A binder for this site on the ComEA family DNA-binding protein from Shewanella had to grip a largely polar surface. The patch offered acidic side chains, amides and exposed loop backbone, with a tyrosine ring as its main nonpolar foothold. Such polar groups are well served by water, and a binder that covers them has to make up for the water it displaces.

Target sequence: MKATLLGCLIAATLAIGSAHGAEKVEPVTVNAPVQAQAVNINTATVEQLSQLKGIGENKAMAIIEYRNTYGKFTDINQLSEVKGIGPKLLEDNHANITL

Starting design, an 88-residue minibinder: SEAARAIAEFKAILREMYERKRAGELSPEVTKALSQRGNELIALVRSSRLKQVMRRAIRRVVEAPEEELEEVYEEAMREVEEEAAAAQ

Modelled complex:
């Protein structure tokens, strides 16, 4: 089998455990710091949530714990109910969050 | 009105959470289901201040220790009612 699995490479790379068939390169949108791409707080991982300004692993885990307890977010302002996330932090990130 | 009906149904959700918790019947699954429904009703409300009060009411009831539960529930419900009246 030659590397003609190039067409299958995209699909097969997804099957081989590459997270998107990306070139194993971290999404480079990090250098357009969350201003170019919003984070979906209902589906985001700890790593994706940690990209938000002022939100590290502890706060990211708190967000996930909140949605596991109370269900999915229906309003971005619901984040202010998460421990460690106050109105200022929410305001600083509001433009970079989506549902 | 749609907002008035949403607020009335939200108060019923909050009361059910309280009653189940008082009876020892507020499981994690029931908490999630009632909270999800409560937050859907909050989304139908326009006042940001009322939304904030309603969200906090859910959290306060869920987190209240047993010995404080009735007082927390009564205060949370009163705050919802007062803010709903102010939003009218």
């Amino acid at each position: 089998m030659k590397a003609t699995l190039l067409g299958c490479l995209i699909a097969a790379t997804l099957a081989i455990g590459s997270a998107h068939g990306a070139e194993k390169v971290e999404p480079v949108t990090v250098n357009a710091p969350v201003q170019a791409q919003a984070v979906n707080i209902n589906t985001a991982t700890v790593e994706q949530l940690s990209q938000l300004k002022g939100i590290g692993e502890n706060k990211a885990m708190a967000i996930i714990e909140y949605r596991n307890t109370y269900g999915k977010f229906t309003d971005i302002n619901q984040l202010s109910e998460v421990k460690g996330i106050g109105p200022k932090l929410l305001e600083d990130n509001h433009a970079n969050i989506t549902l | 009105s749609e907002a008035a009906r949403a607020i009335a149904e939200f108060k019923a959700i909050l009361r059910e959470m309280y009653e189940r918790k008082r009876a020892g019947e507020l499981s994690p699954e029931v908490t999630k289901a009632l909270s999800q429904r409560g937050n859907e009703l909050i989304a139908l409300v326009r006042s940001s201040r009322l939304k904030q009060v309603m969200r906090r009411a859910i959290r306060r009831v869920v987190e209240a220790p047993e010995e404080e539960l009735e007082e927390v529930y009564e205060e949370a419900m009163r705050e919802v009612e007062e803010e709903a009246a102010a939003a009218q």

All structures and outcomes here were predicted by computer, and none was tested in the laboratory.

The binder's helix 2 lay along the target from Asn68 to Thr74, while helix 3 faced target Tyr70, Asp75, Asn77, Gln78 and Glu81. Each mutant was made from and compared with the template, the best design up to that point. All mutations were in the binder.

Arg55Phe replaced a helix 3 arginine that formed a salt bridge with target Asp75 and lay against Asn77, Gln78 and Glu81. The mutant came out far behind in the prediction and could not be placed reliably on the target. A wholly nonpolar ring was probably a poor substitute among these acids and amides.

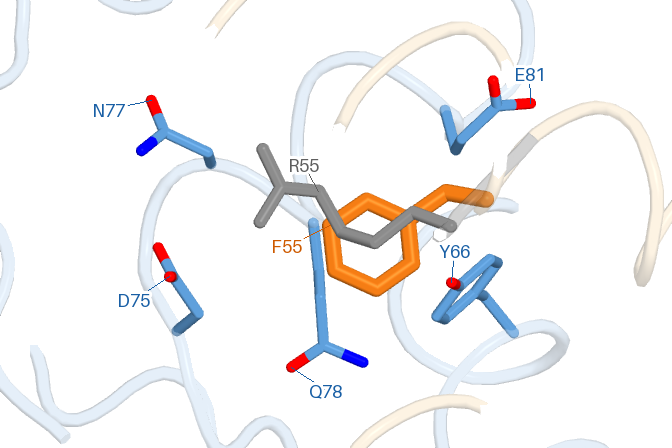
Arg55Phe, with the old side chain in gray, the new one in orange, and target Tyr66, Asp75, Asn77, Gln78 and Glu81 in blue. Dashes in these pictures mark polar contacts in a single prediction; the text counts only contacts that most of the models share.

Ile7Thr+Phe10Tyr altered two helix 1 residues that had no lasting contact with the target. Predicted binding was essentially unchanged. Both replacements stayed out of the interface, although binder Gln36 now rested against target Gly71.

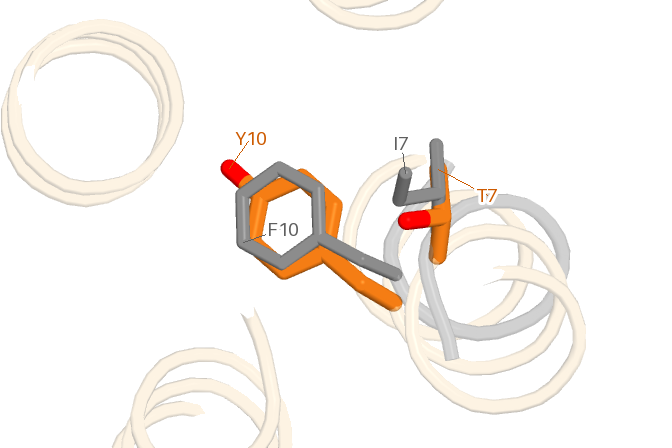
Ile7Thr+Phe10Tyr, with no target residue near enough to draw.

Ala12Arg put a long, charged side chain at another helix 1 position that did not engage the target. It came out level with the template. The arginine found no partner, and binder Gln36 again picked up target Gly71 without evident benefit.

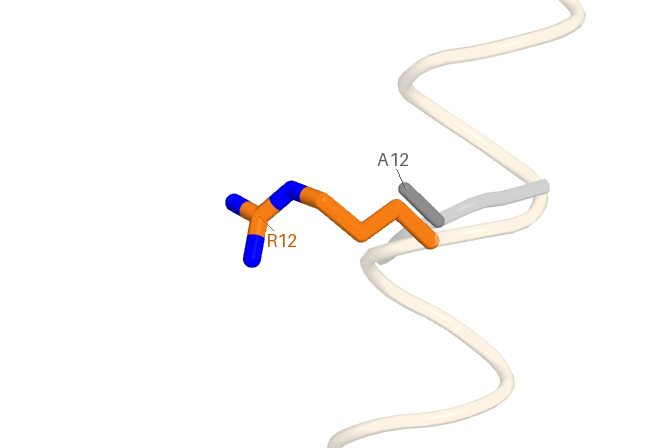
Ala12Arg, with no target residue in drawing range.

Gln36His changed a helix 2 residue that hydrogen-bonded to the backbone of target Lys72 and, through its own backbone, to that of Tyr70. The prediction hardly moved. Histidine kept the bond to Tyr70, which needs no particular side chain, and leaned on Lys72, while binder Asn39 met target Gln78. That packing may have offset the lost hydrogen bond.

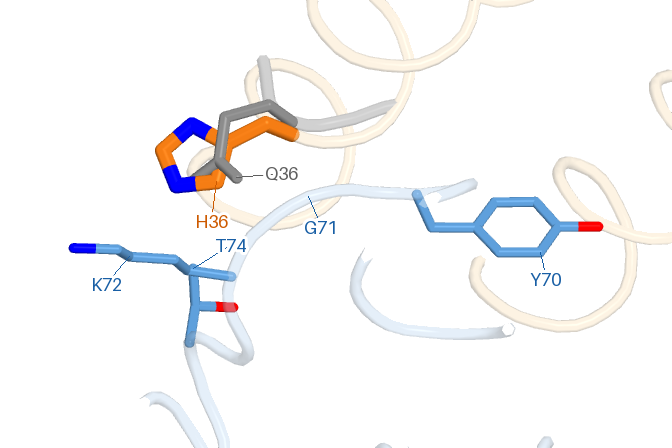
Gln36His beside target Tyr70, Gly71, Lys72 and Thr74.

Lys32Ser shortened a helix 2 side chain that lay across target Asn68, Thr69 and Gly71. This mutant was predicted to bind far worse. Serine made a hydrogen bond to the Gly71 backbone, and binder Asn39 reached target Gln78, but these apparently could not replace the packing supplied by the lysine's carbon chain.

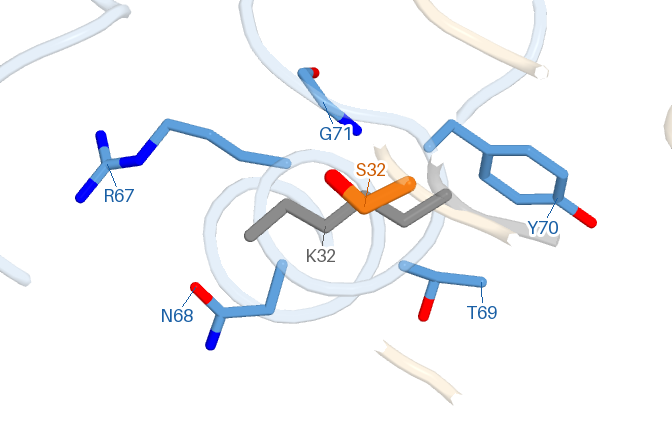
Lys32Ser with the target stretch from Arg67 to Gly71.

Arg56Tyr exchanged a helix 3 arginine that only grazed target Glu81. It came out behind in the prediction. Tyrosine made the same marginal contact, so the contacts did not explain the loss.

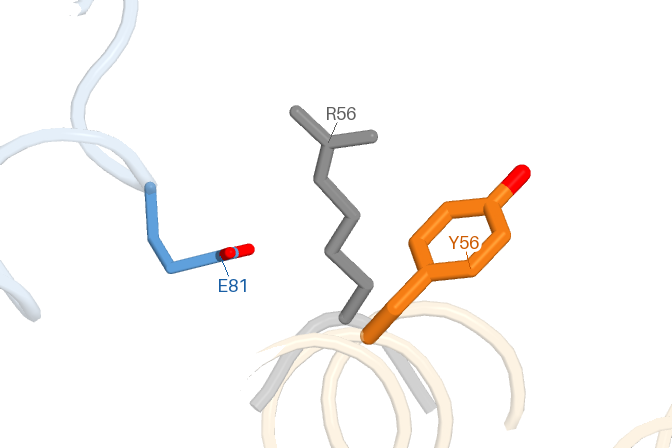
Arg56Tyr near target Glu81.

Ser48Glu introduced an acid on helix 3, where serine had made no persistent contact. The mutant was predicted to bind better and became the template. Glutamate lay against target Asn77 and hydrogen-bonded to it. Reaching this extra residue may have outweighed the cost of bringing a negative charge close to target Asp75.

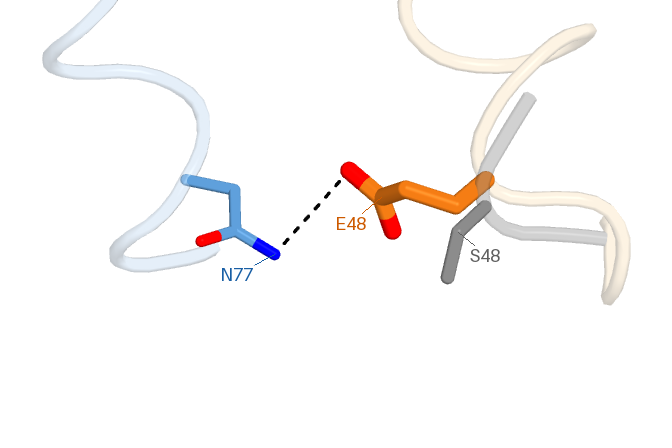
Ser48Glu next to target Asn77.

Asn39Leu+Gln52Glu changed a helix 2 asparagine that had a backbone hydrogen bond with target Thr74, and a helix 3 glutamine that brushed target Glu81. The pair fell far behind in the prediction, with no dependable bound arrangement. Leucine may have suited the polar loop poorly, or the new acid may have repelled Glu81, but the two effects could not be separated.

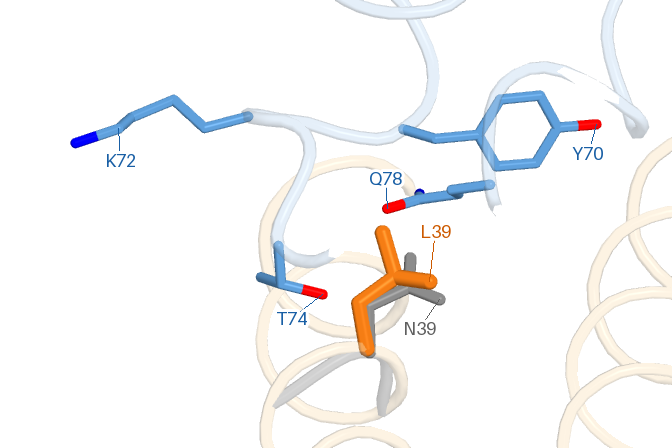
Asn39Leu laid onto the template's pose, with target Tyr70, Lys72, Thr74 and Gln78.

Lys32Arg+Arg55Phe replaced both the lysine lying on target Asn68, Thr69 and Gly71 and the arginine paired with target Asp75. Predicted binding was worse. Arg32 hydrogen-bonded to the Asn68 backbone and still touched Gly71, while Phe55 lay on Asp75, Gln78 and Glu81. Binder Asn39 and Arg59 gained contacts, but neither Phe55 nor binder Glu48 packed against target Asn77. That gap may have contributed, though neither mutation could be blamed alone.

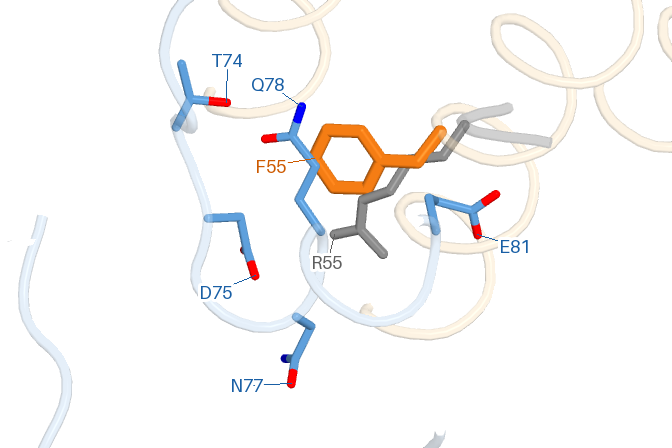
Arg55Phe among target Thr74, Asp75, Asn77, Gln78 and Glu81.

Arg55Met put a flexible, uncharged chain in place of the arginine that spanned target Asp75, Asn77, Gln78 and Glu81. It was predicted to bind much worse, and no trustworthy complex emerged. Methionine gave up the salt bridge and presumably offered too little surface or polarity in return.

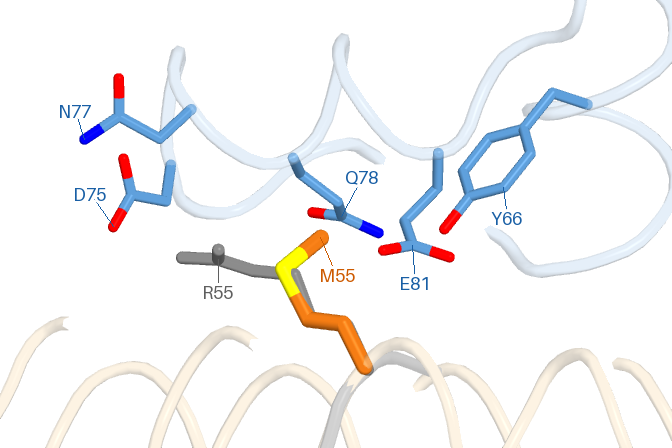
Arg55Met laid onto the template's pose, with target Tyr66, Asp75, Asn77, Gln78 and Glu81.

Ala3Ser+Arg55Trp changed a helix 1 alanine outside the interface together with that same arginine, the partner of target Asp75. The mutant came out ahead in the prediction and became the template, with Ser48Glu retained. Tryptophan covered target Asp75, Asn77, Gln78 and Glu81, and binder Asn39 gained a hydrogen bond to Gln78. The salt bridge at position 55 was thus dispensable, perhaps because indole is broader than phenylalanine or methionine and carries a polar NH. Ser3 made no lasting contact, which pointed toward the tryptophan, but neither mutation was tested alone.

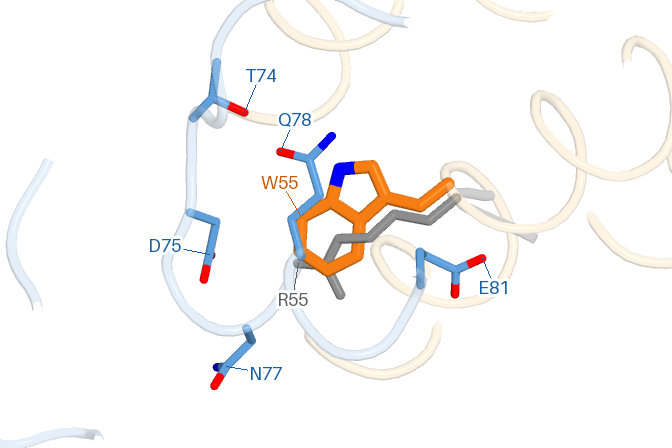
Arg55Trp with target Thr74, Asp75, Asn77, Gln78 and Glu81.

Arg59Tyr replaced a helix 3 arginine that rested on target Tyr70 and formed a salt bridge with Glu81. The prediction put it far behind and left its placement uncertain. Arginine can lie against a ring while pairing with an acid, a double role that tyrosine probably could not fill.

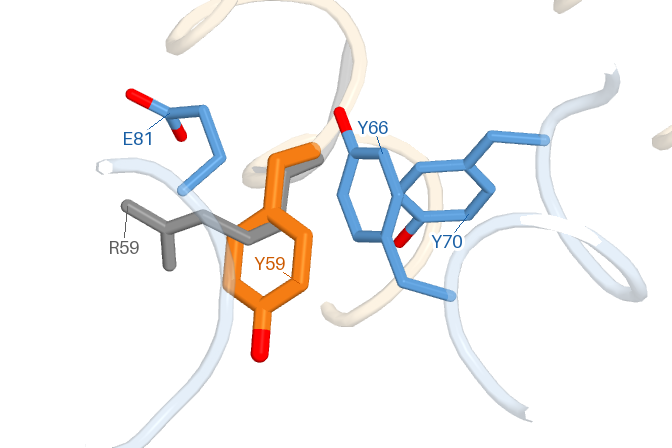
Arg59Tyr laid onto the template's pose, with target Tyr66, Tyr70 and Glu81.

Glu63Ala trimmed a helix 3 acid that skimmed target Tyr70. The mutant tied with the template in the prediction. Alanine lost that faint contact, which had apparently contributed little.

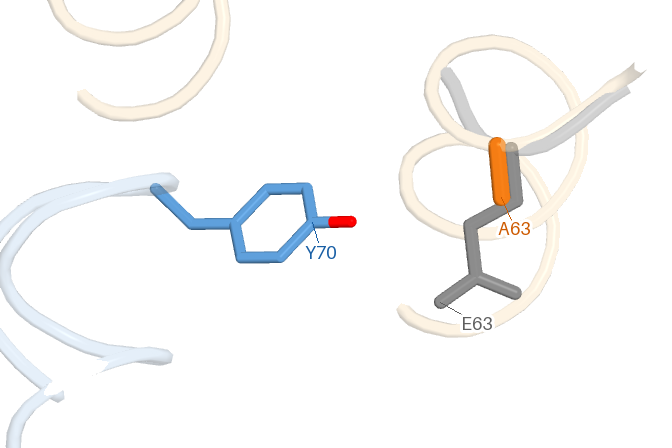
Glu63Ala near target Tyr70.

Glu48Asp shortened the acid that touched and hydrogen-bonded to target Asn77. Predicted binding stayed about the same. Aspartate lost both interactions and remained near the like charge of target Asp75. The bond to Asn77 was therefore not needed in this template, which cast doubt on it as the whole reason for glutamate's earlier gain.

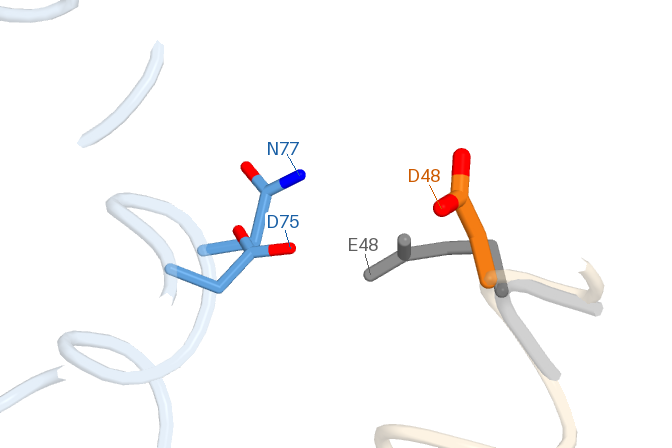
Glu48Asp beside target Asp75 and Asn77.

Lys32Leu removed the charge from the residue lying over target Asn68, Thr69 and Gly71. It came out neither ahead nor behind. Leucine settled against target Tyr70 instead, and binder Gln36 touched Gly71. Taken with the serine mutant, this suggested that position 32 needed enough bulk to pack more than it needed a charge.

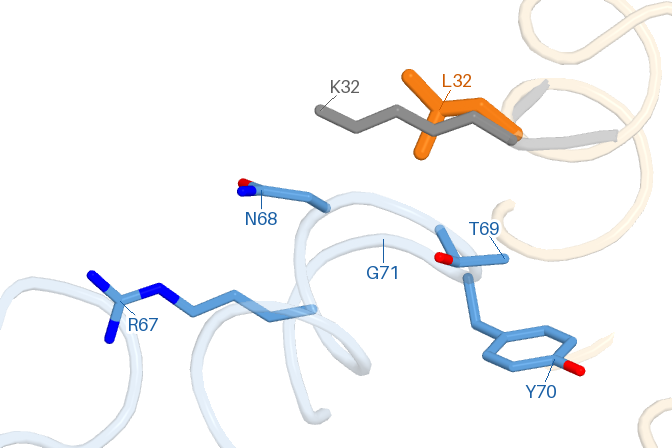
Lys32Leu with target residues Arg67 through Gly71.

Arg20Lys+Ser35Ala altered a helix 1 arginine with no regular target contact and a helix 2 serine that sat against target Tyr70. The prediction showed no real difference. Lys20 stayed out of the interface and Ala35 still met the tyrosine, so the serine hydroxyl seemed unnecessary.

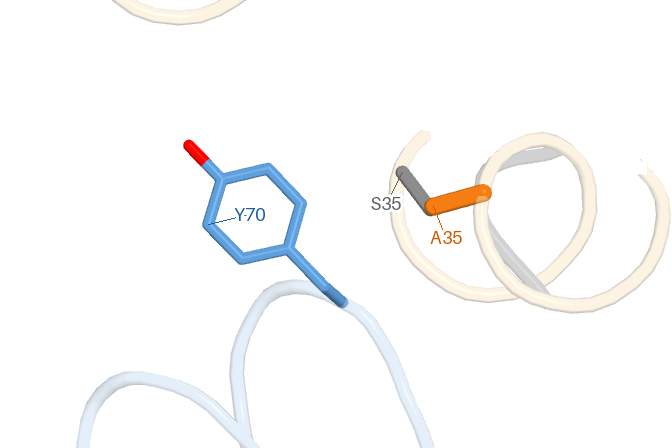
Ser35Ala next to target Tyr70.

Glu48Phe put an aromatic ring in place of the acid that bonded to target Asn77 and sat near Asp75. It was predicted to bind about as well as the template. Phenylalanine lay against Asn77, binder Arg56 closed on target Glu81, and binder Arg59 hydrogen-bonded to the Glu81 backbone. With Trp55 present, position 48 appeared to accept quite different chemistries.

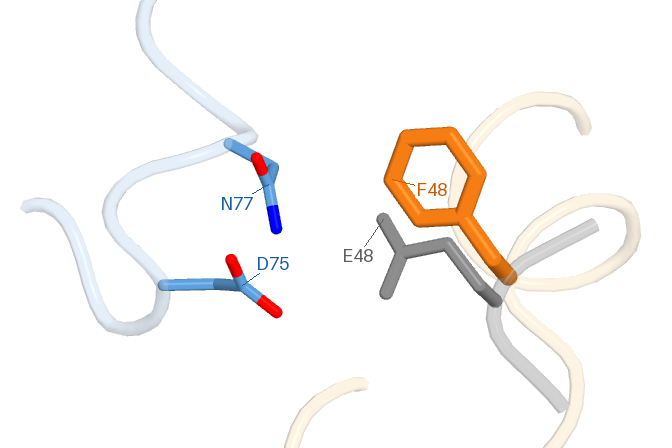
Glu48Phe beside target Asp75 and Asn77.

Arg56His changed the arginine at the fringe of target Glu81. Predicted binding held steady. Histidine packed against Glu81 and hydrogen-bonded to it, while binder Asn39 touched target Thr74 and binder Gln52 bonded to target Ser80. Why these added contacts brought no gain was unclear.

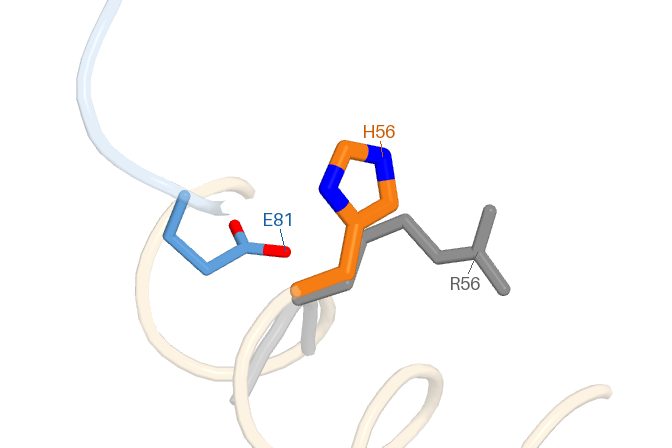
Arg56His next to target Glu81.

Arg59Leu+Val62Arg changed two helix 3 residues that rested on target Tyr70, the arginine also pairing with target Glu81. The mutant came out far behind in the prediction, without a credible docked structure. Loss of the salt bridge would fit the Arg59Tyr result, but a bulky arginine at position 62 might also have crowded Tyr70.

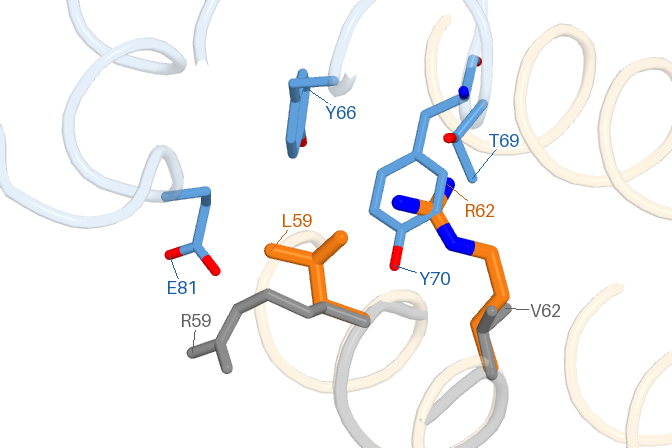
Arg59Leu+Val62Arg laid onto the template's pose, with target Tyr66, Thr69, Tyr70 and Glu81.

The best design overall was Ala3Ser+Ser48Glu+Arg55Trp. It was predicted to bind far better than the starting design, and its interface was modelled with confidence.

Final sequence: SESARAIAEFKAILREMYERKRAGELSPEVTKALSQRGNELIALVRSERLKQVMWRAIRRVVEAPEEELEEVYEEAMREVEEEAAAAQ

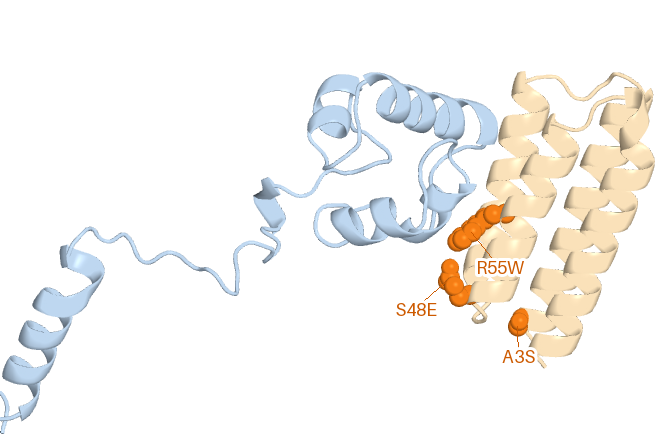
The whole final complex, with the target in pale blue, the binder in pale orange, and side chains that differ from the start as orange spheres.

On the binder's helix 3, the predictions favored a design with tryptophan at position 55, spread over target Asp75, Asn77, Gln78 and Glu81; arginine was the workable alternative. They also favored arginine at 59, linking target Tyr70 and Glu81. Binder Lys51 supplied a salt bridge to Asp75 and binder Val62 a nonpolar contact with Tyr70, although neither was varied alone. At position 48, beside target Asn77, glutamate came out ahead of serine, and aspartate or phenylalanine did as well as glutamate in the final template.

On helix 2, the predictions favored a side chain at 32 large enough to pack against the target, such as lysine or leucine. Serine or alanine served at 35 against target Tyr70, and glutamine or histidine at 36 beside target Lys72. Binder Asn39 hydrogen-bonded to the target's Tyr70 backbone and to Gln78. The changes to avoid, by these predictions, were serine at 32, phenylalanine or methionine at 55, tyrosine at 56 or 59, and the combinations Asn39Leu+Gln52Glu and Arg59Leu+Val62Arg.